The surface covered by the binder was a stretch of helices, strands and connecting loops on an archaeal DUF115 domain-containing protein, with acidic, basic and nonpolar side chains lying close together. The binder was an antibody Fv, and we will follow a ranked series of its variants.

The target's sequence: MIFNKTKFGKIWIDQNKYKHDIYLYPDGTIEKRDKSHSPRIGGHRSLSEWEINKILEQNPEIVIIGMGQSGVLPFTEKVEEILDKLDNRDDIEVIKGNTPDILDKTNNALTSGKKVAGIFHTTC

The starting Fv: VH: QVQLVQSGAEVKKPGSSVKVSCKASGYNFDLLYLSWVRQAPGQGLEYLGIIYVFEGTTNYNEKFKGRVTITADKSTSTAYMELSSLRSEDTAVYYCARVNQVDSSNYYAIRVWGQGTMVTVSS VL: DVVMTQSPLSLPVTLGQPASISCRSSQSLVTSLGSNRLYWFQQRPGQSPRRLIYKVSNRNSGVPDRFSGSGSGTDFTLKISRVEAEDVGVYYCMQAIQSPTTFGQGTKLEIK

Co-folded model of the target and the binder:
Amino acid sequence: MIFNKTKFGKIWIDQNKYKHDIYLYPDGTIEKRDKSHSPRIGGHRSLSEWEINKILEQNPEIVIIGMGQSGVLPFTEKVEEILDKLDNRDDIEVIKGNTPDILDKTNNALTSGKKVAGIFHTTC
Amino acid sequence: QVQLVQSGAEVKKPGSSVKVSCKASGYNFDLLYLSWVRQAPGQGLEYLGIIYVFEGTTNYNEKFKGRVTITADKSTSTAYMELSSLRSEDTAVYYCARVNQVDSSNYYAIRVWGQGTMVTVSS
Amino acid sequence: DVVMTQSPLSLPVTLGQPASISCRSSQSLVTSLGSNRLYWFQQRPGQSPRRLIYKVSNRNSGVPDRFSGSGSGTDFTLKISRVEAEDVGVYYCMQAIQSPTTFGQGTKLEIK
């Protein structure tokens, strides 16, 4: 699996072009992001606690958070706390950055033999 | 289980160099940010620099004026810190440390420390 | 560089009594997102440092709840509600707001 590139509202993975935000699961499944549990902050749908719990279901060792093209994906205080707790565990790594900048690190993680999950915001 | 295991103690003469190793296990080494900190006997902690392993870039404390070099070998999951032109005041315990990555700002919090490497510089 | 100043530098304490360590920074440790980049480390005799507290008040896993951190901006405090024999060591605050990362001078906690 190779994350090839991203543009506003789009991400290319292997032979597929996705015109929306996506989840990556440790089993290699790609799923369309469900924003229905995400409250708005400053006009943007936030990363929700529901979404974090969803990508953790398969016990990932690496969690990738793509923040959007310009890193505008907002977090609630609760999600900030959850991500901080995850980053301070010895058995999981959290890697966060602007979505265009995180693709090469995602590809490295996918070749590491570790279980990788992620949320990739593709717009702002 | 994550671990940072450092090389053994060294005794060096003034003007020589020392290279301390730090082997990381239990991590994806390529994605690590690793910093180096020293502690002279009876003194506090002093930051030397950091390597961003994936990017292959470094940032150094200006105090060391190009005497410090930090490198990484991905094939062995090992980072190195080399300090050249050693002086007696460089006698210290040298630590490698893993740094948090959650915030992509210009700061990195130290989380996990290696066991330390005593370097003694004496004539 | 951000200067970190700890007080006191030597802290003799009777077993079972509280202890308090102050840390002051030469500039604000608050990010634009409202987070304070202040961390506390414990170094027991003959050991490497270990992190106790991240981002002012969050205890690392395995750190007893008798340790607590507070403060904001430039003024921070580490408290031990009831000092135990295993708490002997040197305590450091650290800023992670800008490079180079810097530490306080250390506070040596001893049982009197």
């Amino acid at each position: 699996m190779i994350f090839n590139k991203t543009k506003f509202g789009k991400i290319w993975i292997d032979q597929n072009k996705y015109k929306h935000d996506i989840y990556l699961y440790p089993d290699g499944t790609i799923e369309k992001r469900d924003k229905s549990h995400s409250p708005r902050i400053g006009g943007h749908r936030s990363l929700s606690e529901w979404e974090i719990n969803k990508i953790l279901e398969q016990n990932p060792e690496i969690v990738i958070i793509g923040m959007g093209q310009s890193g505008v994906l907002p977090f609630t205080e609760k999600v900030e706390e959850i991500l901080d707790k995850l980053d301070n565990r010895d058995d999981i790594e959290v890697i966060k950055g602007n979505t265009p900048d995180i693709l090469d690190k995602t590809n490295n993680a996918l070749t590491s033999g570790k279980k990788v999950a992620g949320i990739f915001h593709t717009t702002c | 289980q994550v671990q940072l295991v450092q090389s053994g103690a060294e005794v060096k003469k003034p003007g020589s160099s020392v290279k301390v190793s730090c082997k990381a296990s239990g991590y994806n080494f390529d994605l690590l940010y690793l910093s180096w900190v020293r502690q002279a006997p009876g003194q506090g902690l002093e930051y030397l620099g950091i390597i961003y392993v994936f990017e292959g870039t470094t940032n150094y404390n200006e105090k060391f004026k190009g005497r410090v070099t930090i490198t990484a070998d991905k094939s062995t999951s090992t980072a190195y810190m080399e300090l050249s032109s050693l002086r007696s005041e460089d006698t210290a315990v040298y630590y490698c440390a893993r740094v948090n990555q959650v915030d992509s700002s210009n700061y990195y919090a130290i989380r996990v420390w290696g066991q330390g490497t005593m370097v003694t510089v004496s004539s | 560089d951000v200067v970190m100043t700890q007080s006191p530098l030597s802290l003799p304490v009777t077993l079972g009594q509280p202890a308090s360590i102050s840390c002051r920074s030469s500039q604000s440790l608050v990010t634009s997102l409202g987070s304070n980049r202040l961390y506390w480390f414990q170094q027991r005799p003959g050991q490497s440092p270990r992190r106790l507290i991240y981002k002012v008040s969050n205890r690392n896993s395995g750190v007893p709840d008798r340790f607590s951190g507070s403060g904001s901006g430039t003024d921070f405090t580490l408290k031990i509600s009831r000092v135990e024999a295993e708490d002997v060591g040197v305590y450091y605050c650290m800023q992670a707001i800008q490079s180079p990362t810097t530490f306080g001078q250390g506070t040596k906690l001893e049982i009197k």

Every structure here came from a model, and every effect on binding was predicted from those structures, not measured. Numbering is sequential along each chain, not by an antibody scheme. Each round made swaps in the template, meaning the best design so far, and was judged against it.

Round one tried heavy-chain Gly26Tyr/Gln101Tyr. The glycine had only grazed target Lys114, and the glutamine had brushed target Asp87 and the strand from Val94 to Lys96. With these swaps, the modelled association seemed to deteriorate sharply. The variant could not be placed reliably on the target, so there were no contacts to explain the loss or to pin it on either tyrosine.

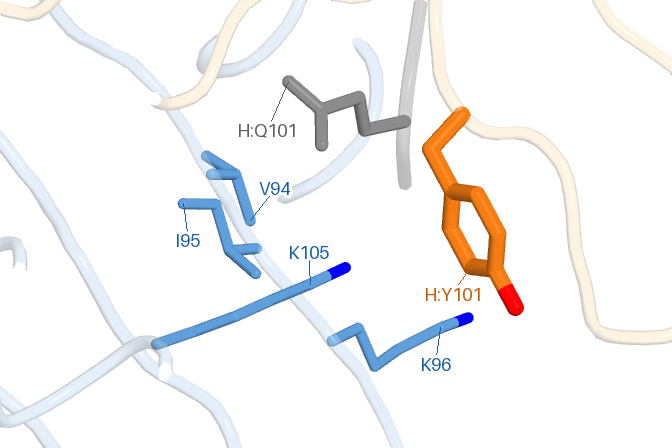
Heavy-chain Gln101Tyr, laid onto the earlier pose near target Val94, Ile95 and Lys96, with the old side chain gray, the new one orange and target residues blue. Here and below, any dashes link polar atoms that lie close in one sampled model; the discussion ignores those that don't recur across predictions.

Round two made heavy-chain Tyr52Glu/Asp103Gly, replacing two residues that had no consistent contact with the target. This variant probably bound more strongly, by the prediction, and became the template. Heavy-chain Glu52 formed a salt bridge with target Lys105, while the new glycine's backbone hydrogen-bonded to target Asp84 and Lys96. The pose also shifted, bringing heavy-chain Asn28 and Leu32 against target Glu93 and giving up hydrogen bonds to target Asn108. Pairing with a lysine and removing an acid near other acids could both have helped, but this round did not separate them.

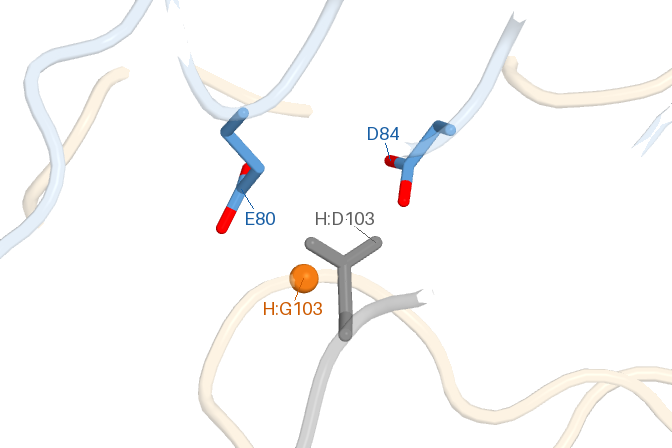
Heavy-chain Asp103Gly near target Glu80 and Asp84, with the old binder laid onto the new pose.

Round three tested light-chain Arg37Leu in CDR-L1, where the arginine had formed a salt bridge with target Glu80. The model said the swap strengthened the interface, and it was carried forward. Yet the leucine found no lasting partner, and heavy-chain Gln101 lost a backbone hydrogen bond to target Lys96. The contacts did not explain this gain.

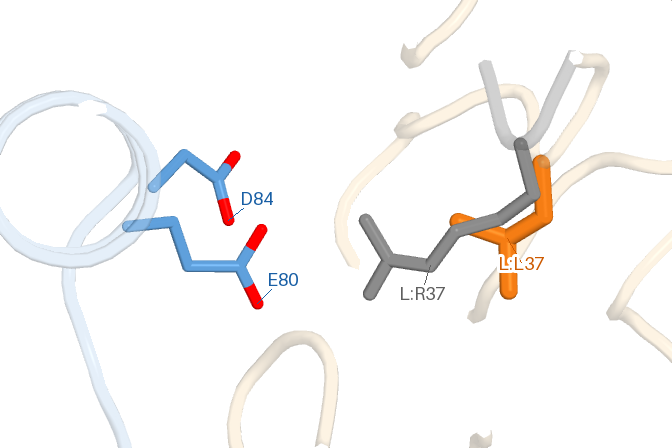
Light-chain Arg37Leu with target Glu80 and Asp84.

Round four brought heavy-chain Glu55Tyr in CDR-H2, where the glutamate sat close to another acid, target Asp104. As a result of the swap, predicted affinity increased, and the tyrosine joined the template. It lay against target Lys105 and hydrogen-bonded to the backbone of target Asp101. Elsewhere, heavy-chain Gln101 regained its backbone bond, though heavy-chain Arg98 lost a salt bridge with target Glu93. The likely benefit was trading charge repulsion for a neutral ring that could rest on the lysine's hydrocarbon stem.

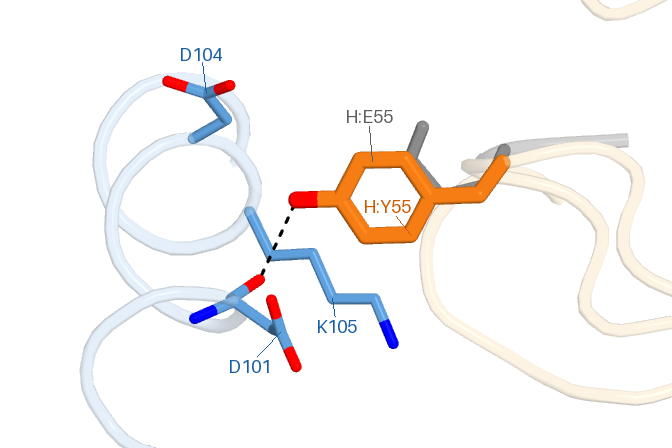
Heavy-chain Glu55Tyr with target Asp101, Asp104 and Lys105.

Round five tried light-chain Leu33Glu, replacing a leucine that rested against target Ile41 and Glu80. The swap was computed to be binding-neutral, and the template stayed. The glutamate sat near the like charge of target Glu80 at no evident cost, suggesting that this position contributed little.

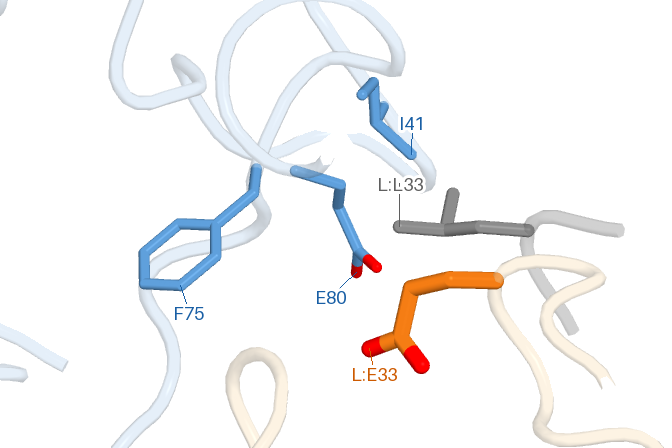
Light-chain Leu33Glu with target Ile41, Phe75 and Glu80.

Round six combined heavy-chain Asn28Trp/Gly103Pro. The asparagine had held target Glu93 through side-chain and backbone hydrogen bonds, while the glycine by now only skimmed target Phe75, Glu80 and Lys96. According to the prediction, this variant bound worse than the template. The tryptophan reached target Ile62, Asn108 and Ser112, and the proline met target Asp84, but heavy-chain Leu32 came away from target Glu93 and Ile95. A bulky ring may have displaced CDR-H1 from that strand, or proline may have constrained CDR-H3.

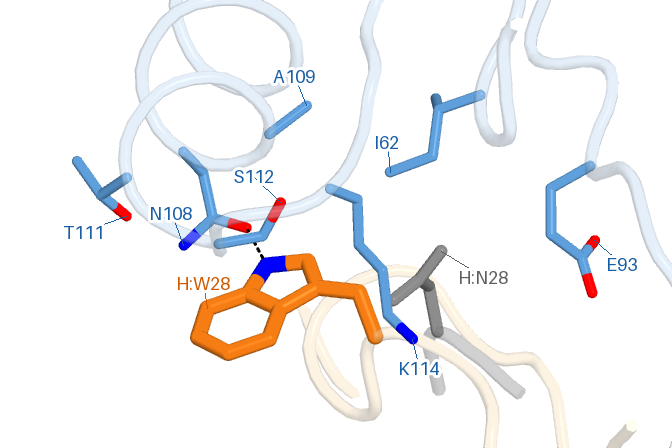
Heavy-chain Asn28Trp with target Ile62, Glu93, Asn108 and Ser112.

Round seven made heavy-chain Leu31Ile/Gly103Asp. The leucine had nestled among target Ile95, Lys105, Asn108 and Ala109, where a strand lay beside a helix, and the glycine had been near target Glu80. With this pair, the computed association seemed to deteriorate greatly. The isoleucine touched target Ile62 instead of Ala109, the aspartate faced the negative charge of target Glu80, and heavy-chain Gln101 lost its backbone bond to target Lys96. Altered branching, repulsion or both could have been responsible.

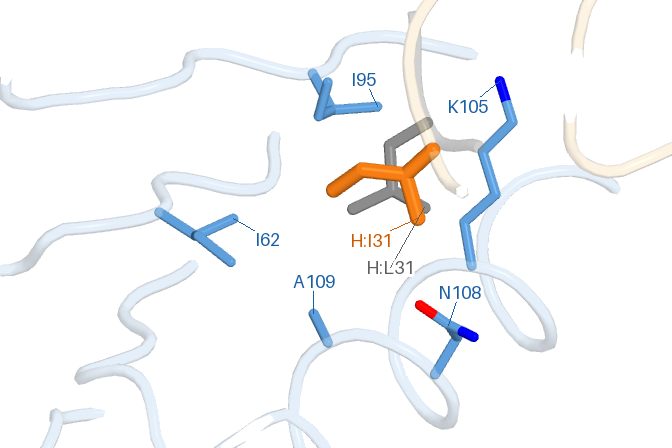
Heavy-chain Leu31Ile with target Ile62, Ile95, Lys105, Asn108 and Ala109.

Round eight paired light-chain Leu33Asp/Asn60Ser. The leucine had leaned on target Ile41 and Glu80, and the asparagine had just reached target Asn88. In the model, the variant probably bound about as strongly as the template, and it was not kept. The aspartate sat near target Glu80, the serine still grazed target Asn88, and light-chain Arg51 gained a salt bridge with target Asp87. Both positions looked tolerant, although opposing effects could have cancelled.

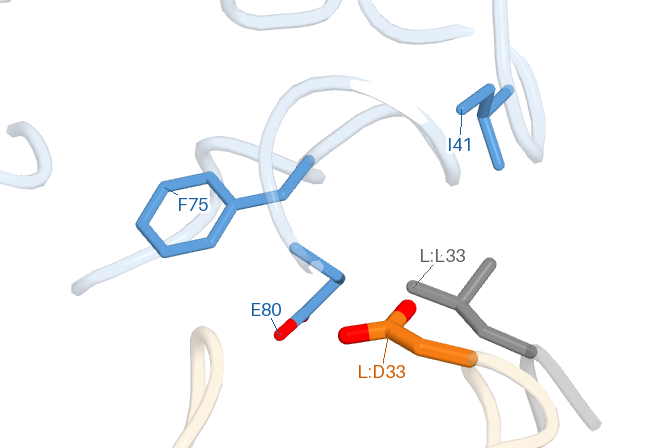
Light-chain Leu33Asp with target Ile41, Phe75 and Glu80.

Round nine joined heavy-chain Gly103Asp/light-chain Asn60Ser. Both old residues had made only glancing contact, the glycine around target Glu80 and the asparagine at target Asn88. The model said the pair weakened the interface. The serine had no stable contact. The aspartate made backbone hydrogen bonds to target Glu80 and Lys96, but brought its charge up against that glutamate, which lost its hydrogen bond with light-chain Ser35. Since the serine swap had appeared harmless in round eight, repulsion at the aspartate was the likelier cause.

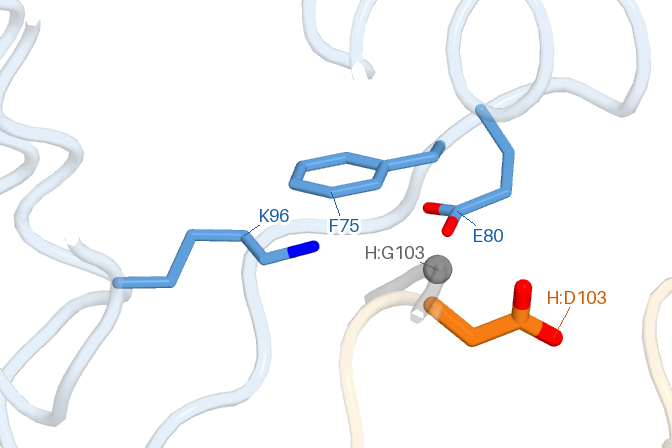
Heavy-chain Gly103Asp with target Phe75, Glu80 and Lys96.

Round ten tested light-chain Leu33His, again at the leucine lying against target Ile41 and Glu80. After the swap, predicted affinity held, and the template was unchanged. The histidine only brushed target Glu80. With two acids and now a ring accepted here, the leucine's packing appeared dispensable.

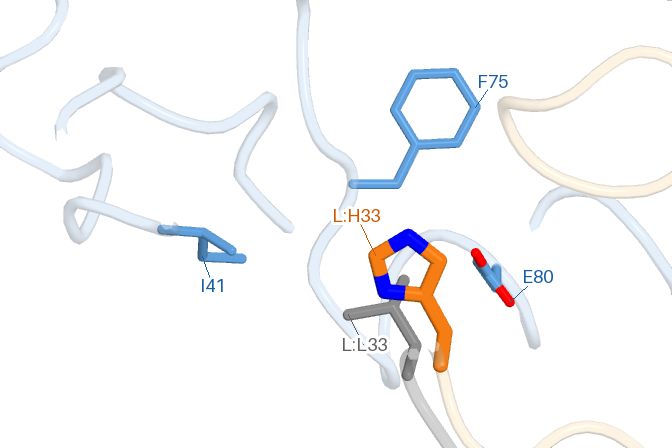
Light-chain Leu33His with target Ile41, Phe75 and Glu80.

Round eleven tried heavy-chain Tyr27Lys in CDR-H1, where the tyrosine had scarcely met target Glu93. The swap was a predicted loss for binding. The lysine lay against target Lys114, positive beside positive. Heavy-chain Asn28 lost its backbone bond to target Glu93, and heavy-chain Leu31 slipped off target Asn108 and Ala109. Repulsion, or the loss of a ring that supported the loop, may have unsettled these neighbours.

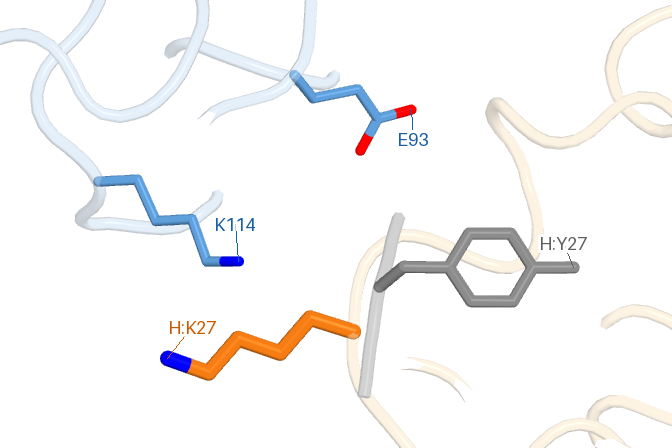
Heavy-chain Tyr27Lys with target Glu93 and Lys114.

Round twelve made heavy-chain Gly103Lys/Arg111Asp, both in CDR-H3. The glycine had touched little, whereas the arginine had formed a salt bridge with target Asp90 and hydrogen bonds to the backbone of target Asp87 and Asn88. According to the prediction, this variant bound far worse than the template. The lysine paired with target Asp87 and lay along Leu83, Leu86 and Val94, but the new aspartate found no steady partner, and heavy-chain Leu32 left the target's strand. Losing the arginine's network was a plausible cause, though the lysine could also have disturbed the fit.

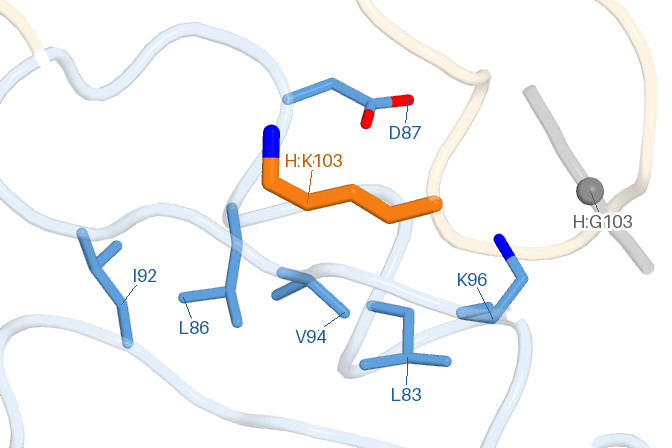
Heavy-chain Gly103Lys near target Leu83, Leu86, Asp87 and Val94, with the old binder laid onto the new pose.

Round thirteen tested heavy-chain Leu31Asn/Val102Thr. The leucine had sat between target Ile95 and the helix bearing Lys105, and the valine had grazed target Asp84 and Lys96. With these swaps, the predicted association seemed to deteriorate severely. The new asparagine hydrogen-bonded to target Glu93, heavy-chain Asn28 lost its hold on that residue, and the threonine made no lasting contact. A small polar group probably could not stand in for the leucine's nonpolar packing, although the threonine's share was unknown.

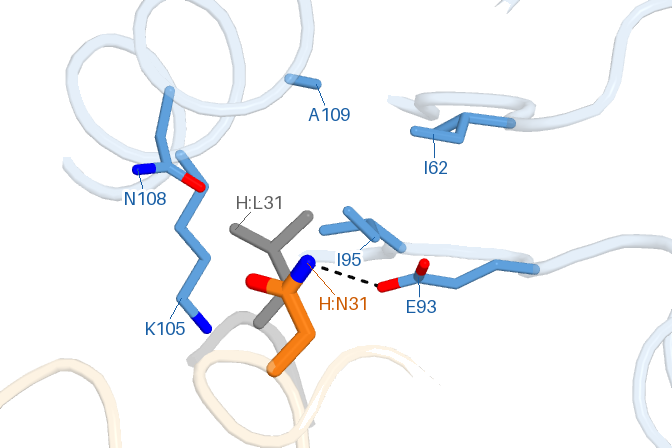
Heavy-chain Leu31Asn with target Glu93, Ile95, Lys105, Asn108 and Ala109.

Round fourteen brought light-chain Arg59Lys in CDR-L2, where the arginine had lightly touched target Asn88. The variant probably bound about as strongly, as modelled, and was not adopted. The lysine made no regular contact, consistent with a charge-preserving change at the rim of the interface.

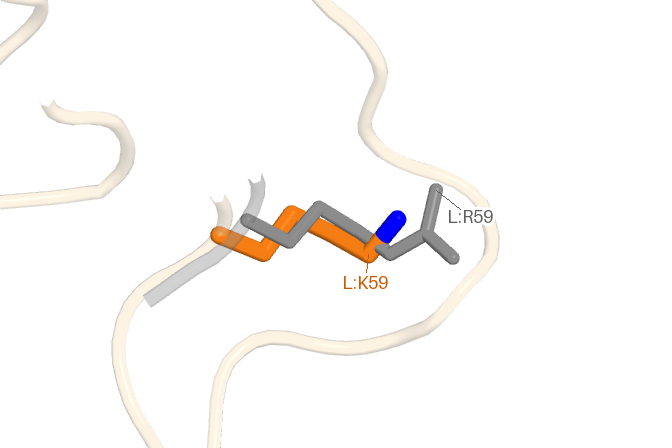
Light-chain Arg59Lys, with no target residue close enough to be drawn.

Round fifteen combined heavy-chain Asn28Arg/Leu31Arg. The asparagine had bonded to target Glu93, and the leucine had fitted against target Ile95, Lys105, Asn108 and Ala109. The model said the pair greatly weakened the interface. Both arginines hydrogen-bonded to target Asn108, and heavy-chain Arg31 formed a salt bridge with target Glu93, but neither it nor heavy-chain Leu32 now covered target Ile95. The new polar contacts apparently could not repay the lost nonpolar fit.

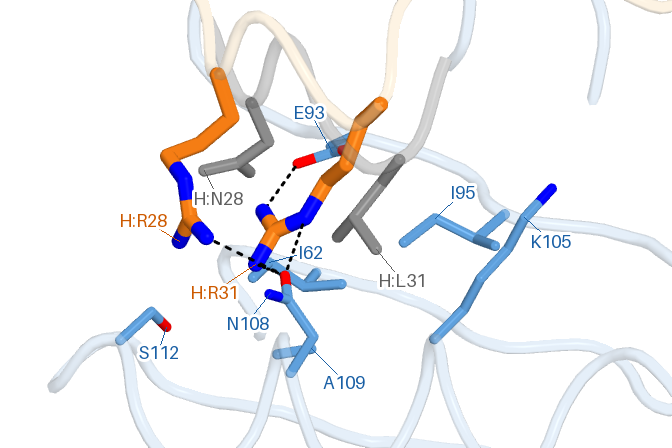
Heavy-chain Asn28Arg/Leu31Arg with target Glu93, Ile95, Lys105, Asn108 and Ala109.

The best design overall was therefore the template from round four, carrying heavy-chain Tyr52Glu/Glu55Tyr/Asp103Gly and light-chain Arg37Leu. It was predicted to bind far better than the start, with a confidently modelled interface.

Its sequence: VH: QVQLVQSGAEVKKPGSSVKVSCKASGYNFDLLYLSWVRQAPGQGLEYLGIIEVFYGTTNYNEKFKGRVTITADKSTSTAYMELSSLRSEDTAVYYCARVNQVGSSNYYAIRVWGQGTMVTVSS VL: DVVMTQSPLSLPVTLGQPASISCRSSQSLVTSLGSNLLYWFQQRPGQSPRRLIYKVSNRNSGVPDRFSGSGSGTDFTLKISRVEAEDVGVYYCMQAIQSPTTFGQGTKLEIK

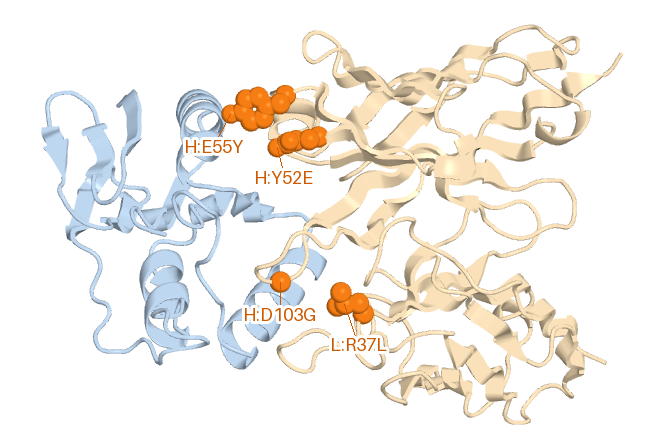
The whole final complex, with the target pale blue, the binder pale orange and the side chains that differ from the start as orange spheres.

So what did this target want from a binder? The predictions favored an interface carried mainly by the heavy chain. In CDR-H1, that meant leucines at 31 and 32 over target Ile95, an asparagine at 28 bonded to target Glu93, and tyrosine over lysine at 27. In CDR-H2, it meant an acid at 52 and a neutral aromatic at 55, both engaging target Lys105. In CDR-H3, it meant a glutamine at 101 along target Lys96, a glycine at 103, and an arginine at 111 reaching target Asp90. Several of these preferences rested on paired swaps and were correspondingly less certain.

On the light chain, the predictions preferred leucine to arginine at 37 and were indifferent to the swaps tried at 33, 59 and 60. They argued against polar or charged replacements for heavy-chain Leu31, and against placing heavy-chain like charges beside target Glu80, Asp104 or Lys114. They also gave no reward for extra salt bridges when the packing over target Ile95 was given up along the way.